Student: The target is a DUF1828 domain-containing protein from Acetobacter, or possibly one domain of it.

Target sequence: MTCPLHLFANEVAKVTPVHPTPAGYAFHFDTTADPSDETEIHLTFKNGAPSFQDDGLLWADLQAMSPEGASLAPSDIPSIKAIMAENGISFDGCFSTSARNPEHAVAQAAAFQTALRCIRAIQRNALHS

Starting antibody Fv, numbered sequentially along each chain: VH: QVQLVQSGAEVKKPGESVKVSCKASGYTFTRSVIHWVRQAPGQGLEWMGWIFIRKDKTQYNEKFKGRVTITADKSTSTAYMELSSLRSEDTAVYYCARQKGPLFYWGQGTTVTVSS VL: DIQMTQSPSSLSASVGDRVTITCKASQNIYDMLAWYQQKPGKAPKLLISSASDLASGVPSRFSGSGSGTDFTLTISSLQPEDFATYFCQQGLTGPWTFGQGTKVEIK

This is the structural model for those sequences.
Amino acid sequence: MTCPLHLFANEVAKVTPVHPTPAGYAFHFDTTADPSDETEIHLTFKNGAPSFQDDGLLWADLQAMSPEGASLAPSDIPSIKAIMAENGISFDGCFSTSARNPEHAVAQAAAFQTALRCIRAIQRNALHS
Amino acid sequence: QVQLVQSGAEVKKPGESVKVSCKASGYTFTRSVIHWVRQAPGQGLEWMGWIFIRKDKTQYNEKFKGRVTITADKSTSTAYMELSSLRSEDTAVYYCARQKGPLFYWGQGTTVTVSS
Amino acid sequence: DIQMTQSPSSLSASVGDRVTITCKASQNIYDMLAWYQQKPGKAPKLLISSASDLASGVPSRFSGSGSGTDFTLTISSLQPEDFATYFCQQGLTGPWTFGQGTKVEIK
């Protein structure tokens, strides 16, 4: 059974502004300690089910942040996949996670954002070595 | 729904410049990476460069450094690629492509013919 | 730069044949490989992402396999609309690179 996206969006709207998109809704939680951790979260259908996803922007950011234009090393991939497995995240060009229950939408979106920050931190750590 | 529509074919002489446009629709333009890739007749695909529109950052293939400029106009959701000092070997189909993760989603292509 | 080497460069086949195309990366790209189909005068069309995931609307006769450096595209039973050029593309890091292409021709 597929829940309507607006039920998830209504719960998120209680804590942050939500705006419509052609494929559903988008939002971001307002503040981070690091301005470069900006992440807009998209709420869309994926394979017929509601999902939170990043619209491919994290992957693009990872590739754009290197001093030499390509930031992601092949050695970073196992670490990214480990974070994905630990947090129920899949990747098909976008990072995504299933949105299971509107009552938990805020908590699921927050956990998803935290996992994306962990993925981004892999690149930051690699640059410091 | 996502569409990349490119400008029409161009015929140029050696030494001239060409500027190809790529108008995007069906997604948030400023959150995208746009690549430019060309294909000479009977040849493979050659990456020319990209622009990360949200961060206003570009990177170019070293082969074209100094001859290629990639820009974007956020108000019209249009990316541009300009190639200067054209040579006959620049005859190719030029594609723009939206990056979504590791994948490319392509415009229809713009044929540029450079002949003396 | 990551070099992508396809083989064969061309092949002739008949409708109903099983066709296999290989792509080799010069370094580990994990599963970050896409396959594209290109017909004359048209833009490349995505067939396979992440080495093995069929794109939406792509017939099940197309399949992809491999990881690391060695990848394969298979067409289990060639159809008339499958005569085209096929490219692999590494999606790991810039500069973005493509295989030289494999032209599949009717015999």

Tutor: Every structure here is modelled, so each effect on binding is a prediction, not a measurement.

Student: The first candidate changes heavy-chain phenylalanine 52 to tyrosine and lysine 100 to glycine, and light-chain methionine 32 to aspartate. What happens?

Tutor: Phe52 packs against target Leu57, Ala60, Asp61 and Ala64, Lys100 grazes the target, and Met32 rests on its Trp59 and Phe91. Predicted affinity falls sharply, with no reliable pose. Charge against those aromatic rings is one possible cause.

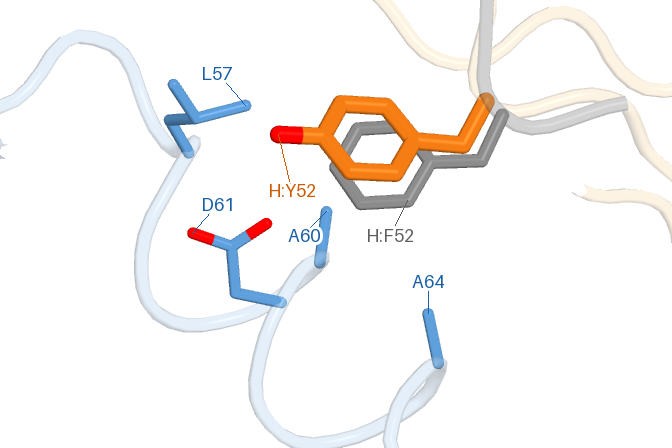
Heavy-chain phenylalanine 52 to tyrosine, overlaid on the starting pose near target Leu57, Ala60, Asp61 and Ala64, with the old side chain gray, the new orange and the target blue. Here and below, any dashes link polar atoms that lie close in one sampled model; the discussion ignores those that don't recur across predictions.

Student: What about heavy-chain glutamine 59 to lysine, with light-chain asparagine 28 to phenylalanine and tryptophan 96 to tyrosine?

Tutor: Gln59 has no stable contact, Asn28 brushes target Pro74, and Trp96 lies against target Gln63. This candidate comes out behind in the prediction. Its pose is too uncertain to show why.

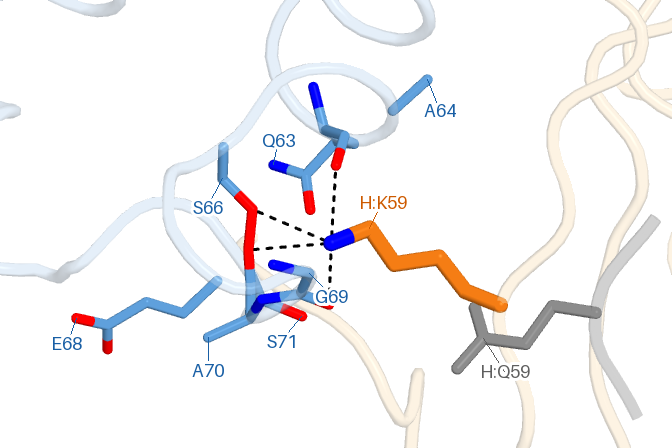
Heavy-chain glutamine 59 to lysine, near target Gln63, Ala64 and Ser66.

Student: And heavy-chain arginine 98 to glycine?

Tutor: Arg98 forms a salt bridge with target Asp55. The mutation is strongly disfavored by the calculation, and no dependable pose emerges. Glycine removes the charge pairing and may loosen the loop.

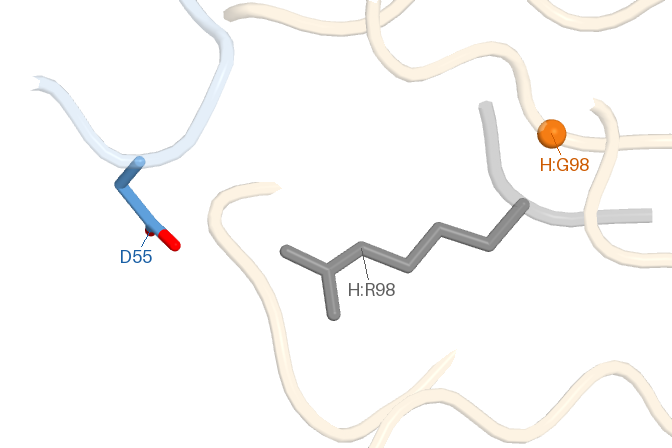
Heavy-chain arginine 98 to glycine, beside target Asp55.

Student: Heavy-chain valine 33 to tyrosine and arginine 54 to phenylalanine?

Tutor: Val33 hardly reaches target Ala60, while Arg54 pairs with target Glu38. The modelled interface improves greatly, making this the current lead. Tyr33 covers target Leu57, Ala60, Asp61 and Ala64 and hydrogen-bonds to Asp61, while Phe54 packs on Glu38. Fuller coverage of that helix probably helps, though the mutations share the credit.

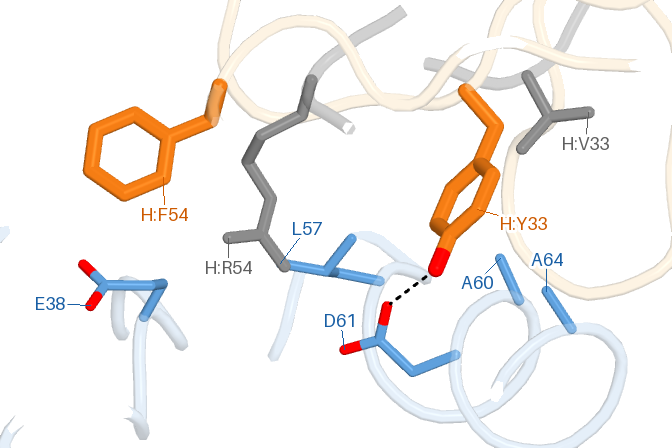
Heavy-chain valine 33 to tyrosine and arginine 54 to phenylalanine, with target Glu38, Leu57, Ala60, Asp61 and Ala64.

Student: How about heavy-chain glutamine 99 to glycine and glycine 101 to alanine, plus light-chain glycine 91 to glutamine?

Tutor: Gln99 touches target Ala60 and hydrogen-bonds to Gln63. The glycines bond through their backbones, Gly101 to target Gly56 and Gly91 to target Trp59 and Gln63. This candidate is far less likely to bind, by the model, and lacks a credible pose. Lost bonding or crowding could be responsible.

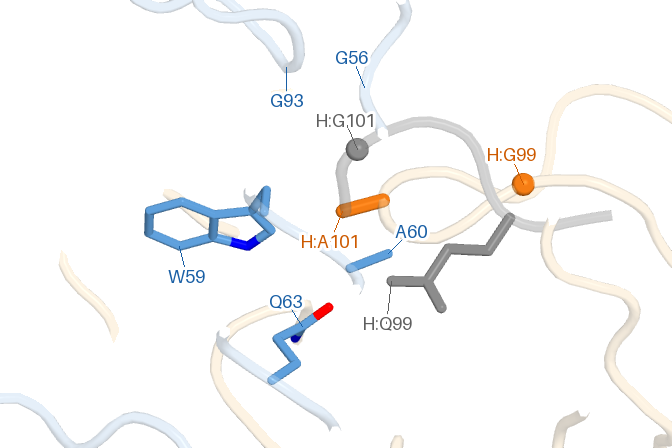
Heavy-chain glutamine 99 to glycine and glycine 101 to alanine, overlaid on the lead's pose near target Gly56, Ala60 and Gln63.

Student: Heavy-chain tryptophan 50 to valine, with light-chain glycine 91 to threonine?

Tutor: Trp50 sits against target Ala64, and Gly91 makes those backbone bonds. The modelled interface deteriorates badly. Val50 makes no lasting contact, Thr91 keeps the Gln63 bond but loses Trp59, and heavy-chain Arg31 loses its salt bridge to target Glu40. Light-chain position 91 may have little room for a side chain.

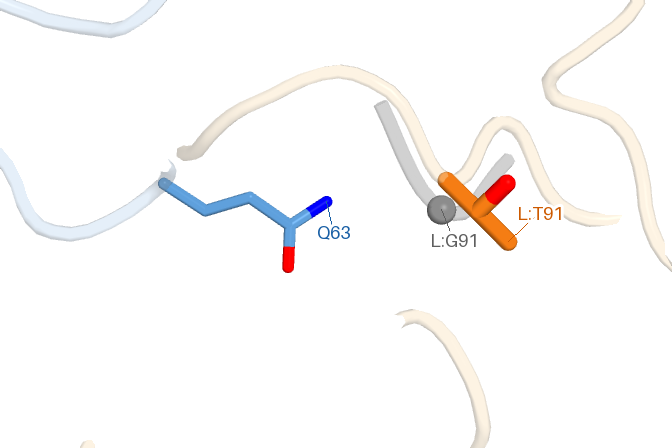
Light-chain glycine 91 to threonine, beside target Gln63.

Student: What does light-chain methionine 32 to tyrosine do?

Tutor: Met32 contacts target Trp59 and Phe91. Predicted affinity rises, and this becomes the current lead. Tyr32 keeps those partners and adds target Ile77, while light-chain Leu92 gains target Leu72. A broad ring seems to fill this hydrophobic patch better than a flexible chain.

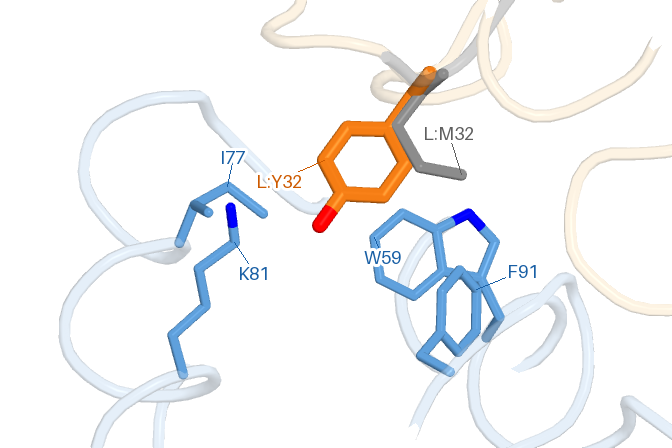
Light-chain methionine 32 to tyrosine, among target Trp59, Ile77, Lys81 and Phe91.

Student: Now heavy-chain tryptophan 50 to glutamine and lysine 55 to serine, with light-chain tryptophan 96 to threonine?

Tutor: Trp50 packs on target Ala64, Lys55 bonds to the backbone of target Ser36, and Trp96 both packs against and hydrogen-bonds to target Gln63. The calculation favors this candidate, which becomes the current lead. The replacements make little or no contact, but heavy-chain Gln59 now meets target Met65 and bonds to its backbone. Perhaps shedding bulk lets that edge settle closer.

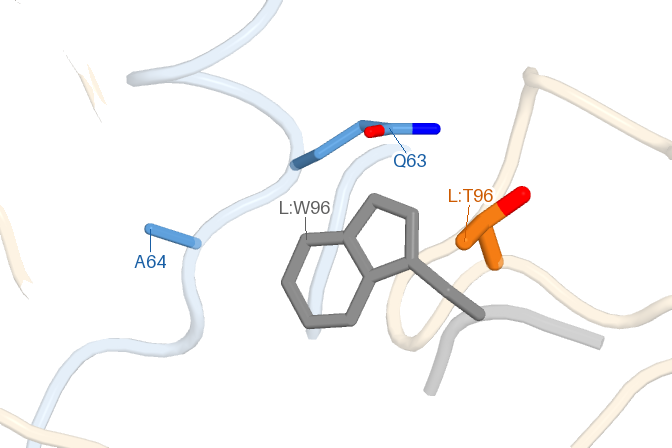
Light-chain tryptophan 96 to threonine, near target Gln63 and Ala64.

Student: Heavy-chain tyrosine 33 to lysine, with light-chain leucine 92 to methionine and glycine 94 to serine?

Tutor: Tyr33 covers the helix around target Asp61. Leu92 nestles among target Trp59, Leu72, Pro74 and Ile77, its backbone bonded to Gln63, and Gly94 bonds to target Ser71. The candidate comes out far behind in the prediction. Lys33 packs only on Ala60, without pairing with Asp61, and Met92 retains only Pro74 and Ile77. Ser94 keeps its bond and adds packing on Gln63, apparently too little to compensate.

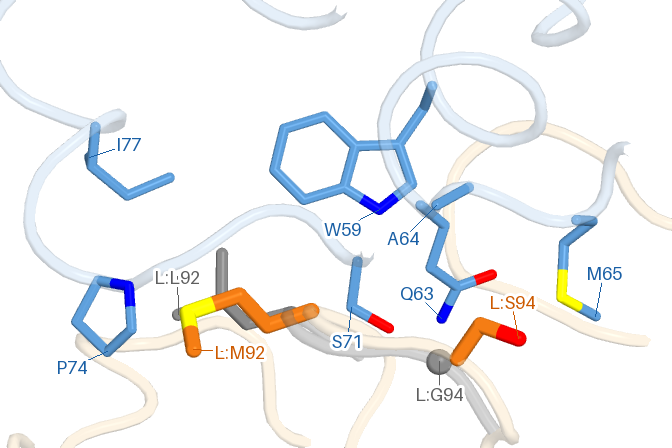
Light-chain leucine 92 to methionine and glycine 94 to serine, near target Trp59, Gln63, Ser71, Pro74 and Ile77.

Student: Heavy-chain lysine 100 to glutamine and glycine 101 to alanine, with light-chain leucine 92 to valine?

Tutor: Lys100 leans on target Cys94, Gly101 bonds to the backbones of target Gly56 and Gly93, and Leu92 occupies its hydrophobic patch. Predicted affinity falls. Gln100 only skims the surface, Ala101 gains packing but loses the Gly93 bond, and the shorter Val92 misses Trp59. Any of these losses could contribute.

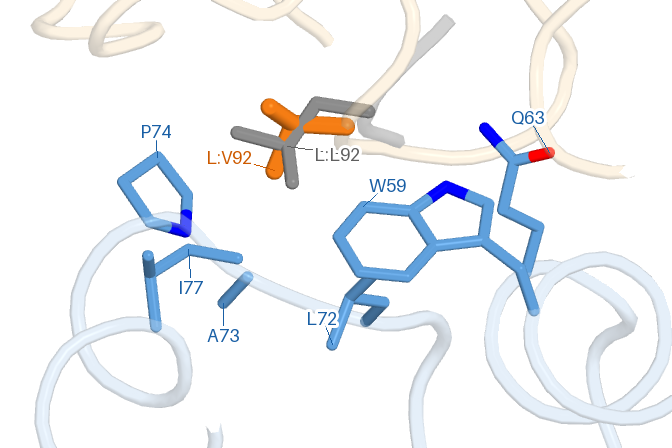
Light-chain leucine 92 to valine, near target Trp59, Leu72, Pro74 and Ile77.

Student: Heavy-chain tyrosine 33 to isoleucine and lysine 57 to tyrosine, with light-chain glycine 94 to phenylalanine?

Tutor: Tyr33 bonds to target Asp61, Gly94 bonds to target Ser71, and Lys57 brushes target Met65, Ser66 and Pro67. By the model, binding is much less likely. Tyr57 engages that loop more closely, but Ile33 and Phe94 lose those bonds, and heavy-chain Arg31 displaces Arg98 as target Asp55's partner. The losses seem to dominate.

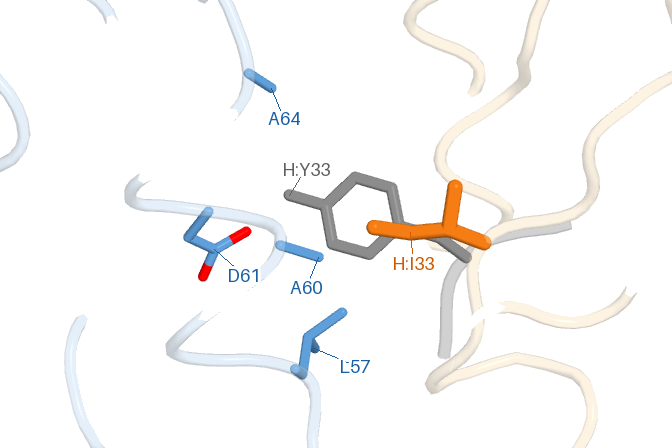
Heavy-chain tyrosine 33 to isoleucine, near target Leu57, Ala60, Asp61 and Ala64.

Student: What if heavy-chain tyrosine 33 to isoleucine comes with light-chain tyrosine 30 to tryptophan?

Tutor: Tyr33 lies along its helix, while Tyr30 packs on target Pro74 and Ile77 and bonds to Pro74's backbone. The calculation disfavors the pair. Trp30 keeps those contacts and adds target Pro78, so suspicion falls on Ile33, which misses Asp61 and Ala64.

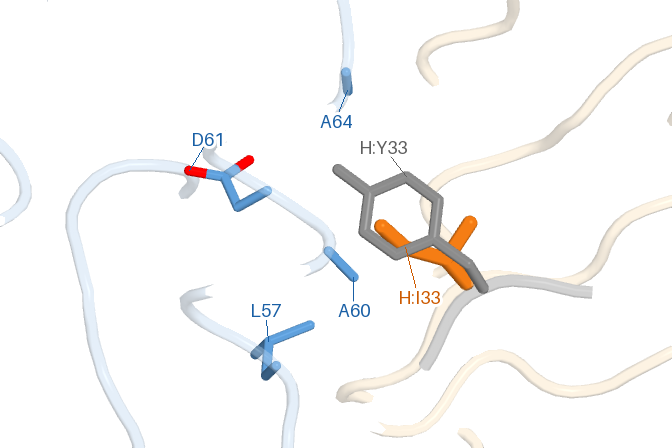
Heavy-chain tyrosine 33 to isoleucine in this pairing, with target Leu57, Ala60, Asp61 and Ala64.

Student: Heavy-chain threonine 28 to methionine and tyrosine 33 to histidine?

Tutor: Thr28 grazes target Thr21, Glu40 and His42, and Tyr33 has its helix contacts. Predicted affinity holds about level, so the current lead stays. Met28 packs on His42, while His33 touches Ala60 and preserves the Asp61 bond. That bond may be what matters, although Met28 could mask a loss.

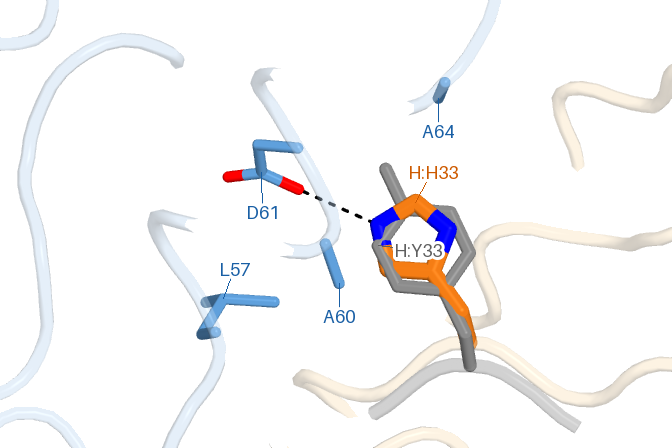
Heavy-chain tyrosine 33 to histidine, near target Leu57, Ala60, Asp61 and Ala64.

Student: And heavy-chain tyrosine 33 to glutamate alone?

Tutor: The ring spans target Leu57 to Ala64, bonding to Asp61. Predicted affinity falls steeply, leaving no trustworthy pose. Glutamate gives up the ring and probably repels Asp61.

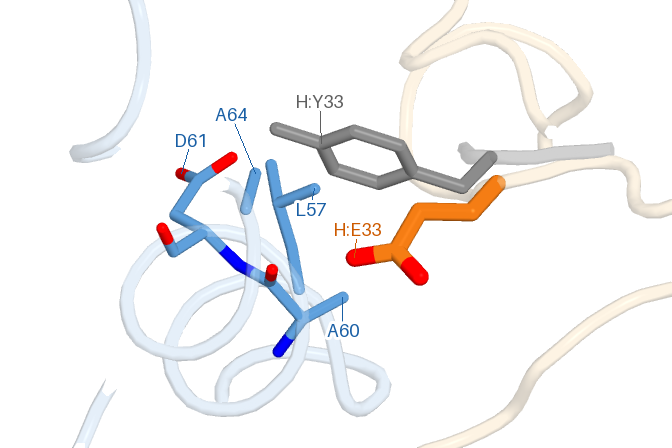
Heavy-chain tyrosine 33 to glutamate, overlaid on the lead's pose near target Leu57, Ala60, Asp61 and Ala64.

Student: Light-chain threonine 93 to glycine?

Tutor: Thr93 hydrogen-bonds to the backbone of target Leu72. The candidate roughly ties in the prediction and is not kept. Gly93's backbone bonds to target Gln63 instead, plausibly an even trade.

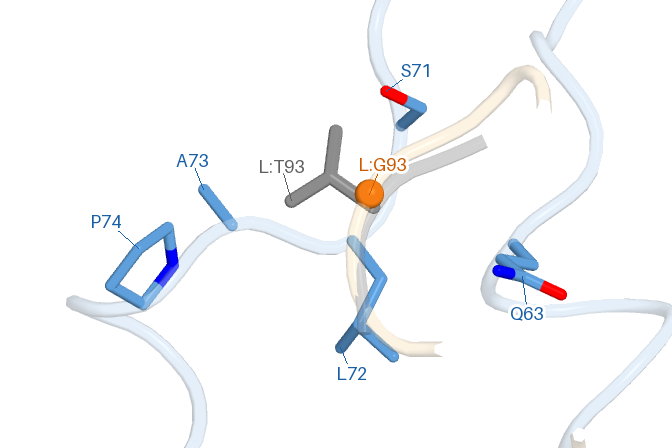
Light-chain threonine 93 to glycine, near target Gln63 and Leu72.

Student: Heavy-chain lysine 57 to tyrosine, with light-chain tyrosine 30 to leucine?

Tutor: Lys57 skims the loop around target Ser66, and Tyr30 contacts target Pro74 and Ile77. The calculation has no clear preference, so the current lead stands. Tyr57 remains peripheral, and Leu30 keeps the packing without the hydrogen bond, suggesting that bond is dispensable.

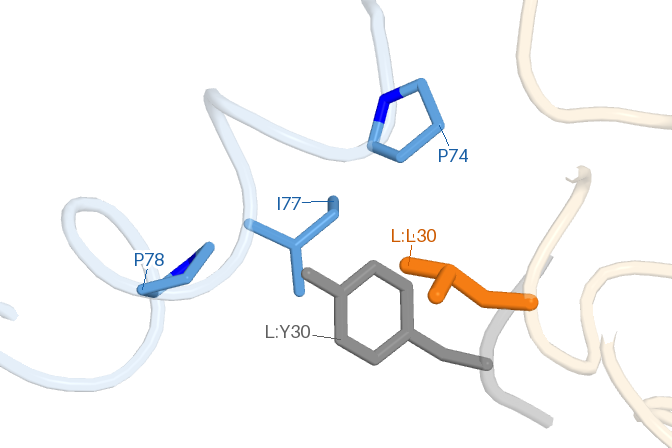
Light-chain tyrosine 30 to leucine, near target Pro74, Ile77 and Pro78.

Student: Heavy-chain glycine 101 to lysine and light-chain tyrosine 32 to lysine?

Tutor: Gly101 bonds to target Gly56 and Gly93, and Tyr32 packs against target Trp59, Ile77 and Phe91. The candidate falls far behind in the prediction, with no convincing pose. One lysine probably crowds a close backbone contact, while the other puts charge on a hydrophobic patch.

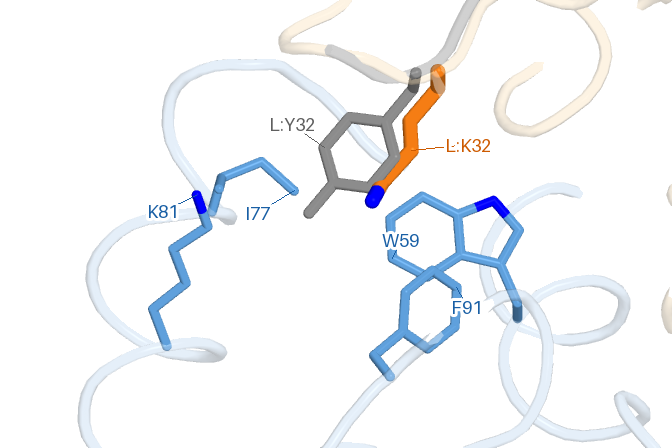
Light-chain tyrosine 32 to lysine, overlaid on the lead's pose near target Trp59, Ile77, Lys81 and Phe91.

Student: Which design is best overall?

Tutor: The one carrying heavy-chain Tyr33, Gln50, Phe54 and Ser55 with light-chain Tyr32 and Thr96. It comes out far ahead of the start in the prediction, with a confidently modelled interface.

Final sequence: VH: QVQLVQSGAEVKKPGESVKVSCKASGYTFTRSYIHWVRQAPGQGLEWMGQIFIFSDKTQYNEKFKGRVTITADKSTSTAYMELSSLRSEDTAVYYCARQKGPLFYWGQGTTVTVSS VL: DIQMTQSPSSLSASVGDRVTITCKASQNIYDYLAWYQQKPGKAPKLLISSASDLASGVPSRFSGSGSGTDFTLTISSLQPEDFATYFCQQGLTGPTTFGQGTKVEIK

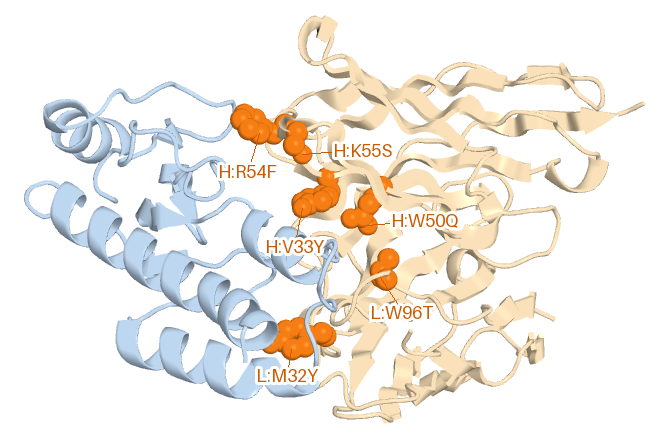
The final complex, with the target pale blue, the binder pale orange and the mutated side chains as orange spheres.

Student: What does this target want from a binder?

Tutor: The predictions favor a hydrogen-bonding ring at heavy-chain 33, facing target Asp61, and arginine at heavy-chain 98, facing target Asp55. They favor tyrosine at light-chain 32 and leucine at light-chain 92 against the hydrophobic surface around target Trp59 and Ile77, with light-chain 30 packing on target Pro74.

With less certainty, since these changed only in combination, they favor glycine at heavy-chain 101 and light-chain 91 and 94, where the backbone does the bonding, and heavy-chain Gln99 facing target Gln63. Heavy-chain 50 and light-chain 96 need not be bulky. The calculations argue against an acid beside target Asp61, charge on the hydrophobic patch, and side chains that crowd those backbone bonds.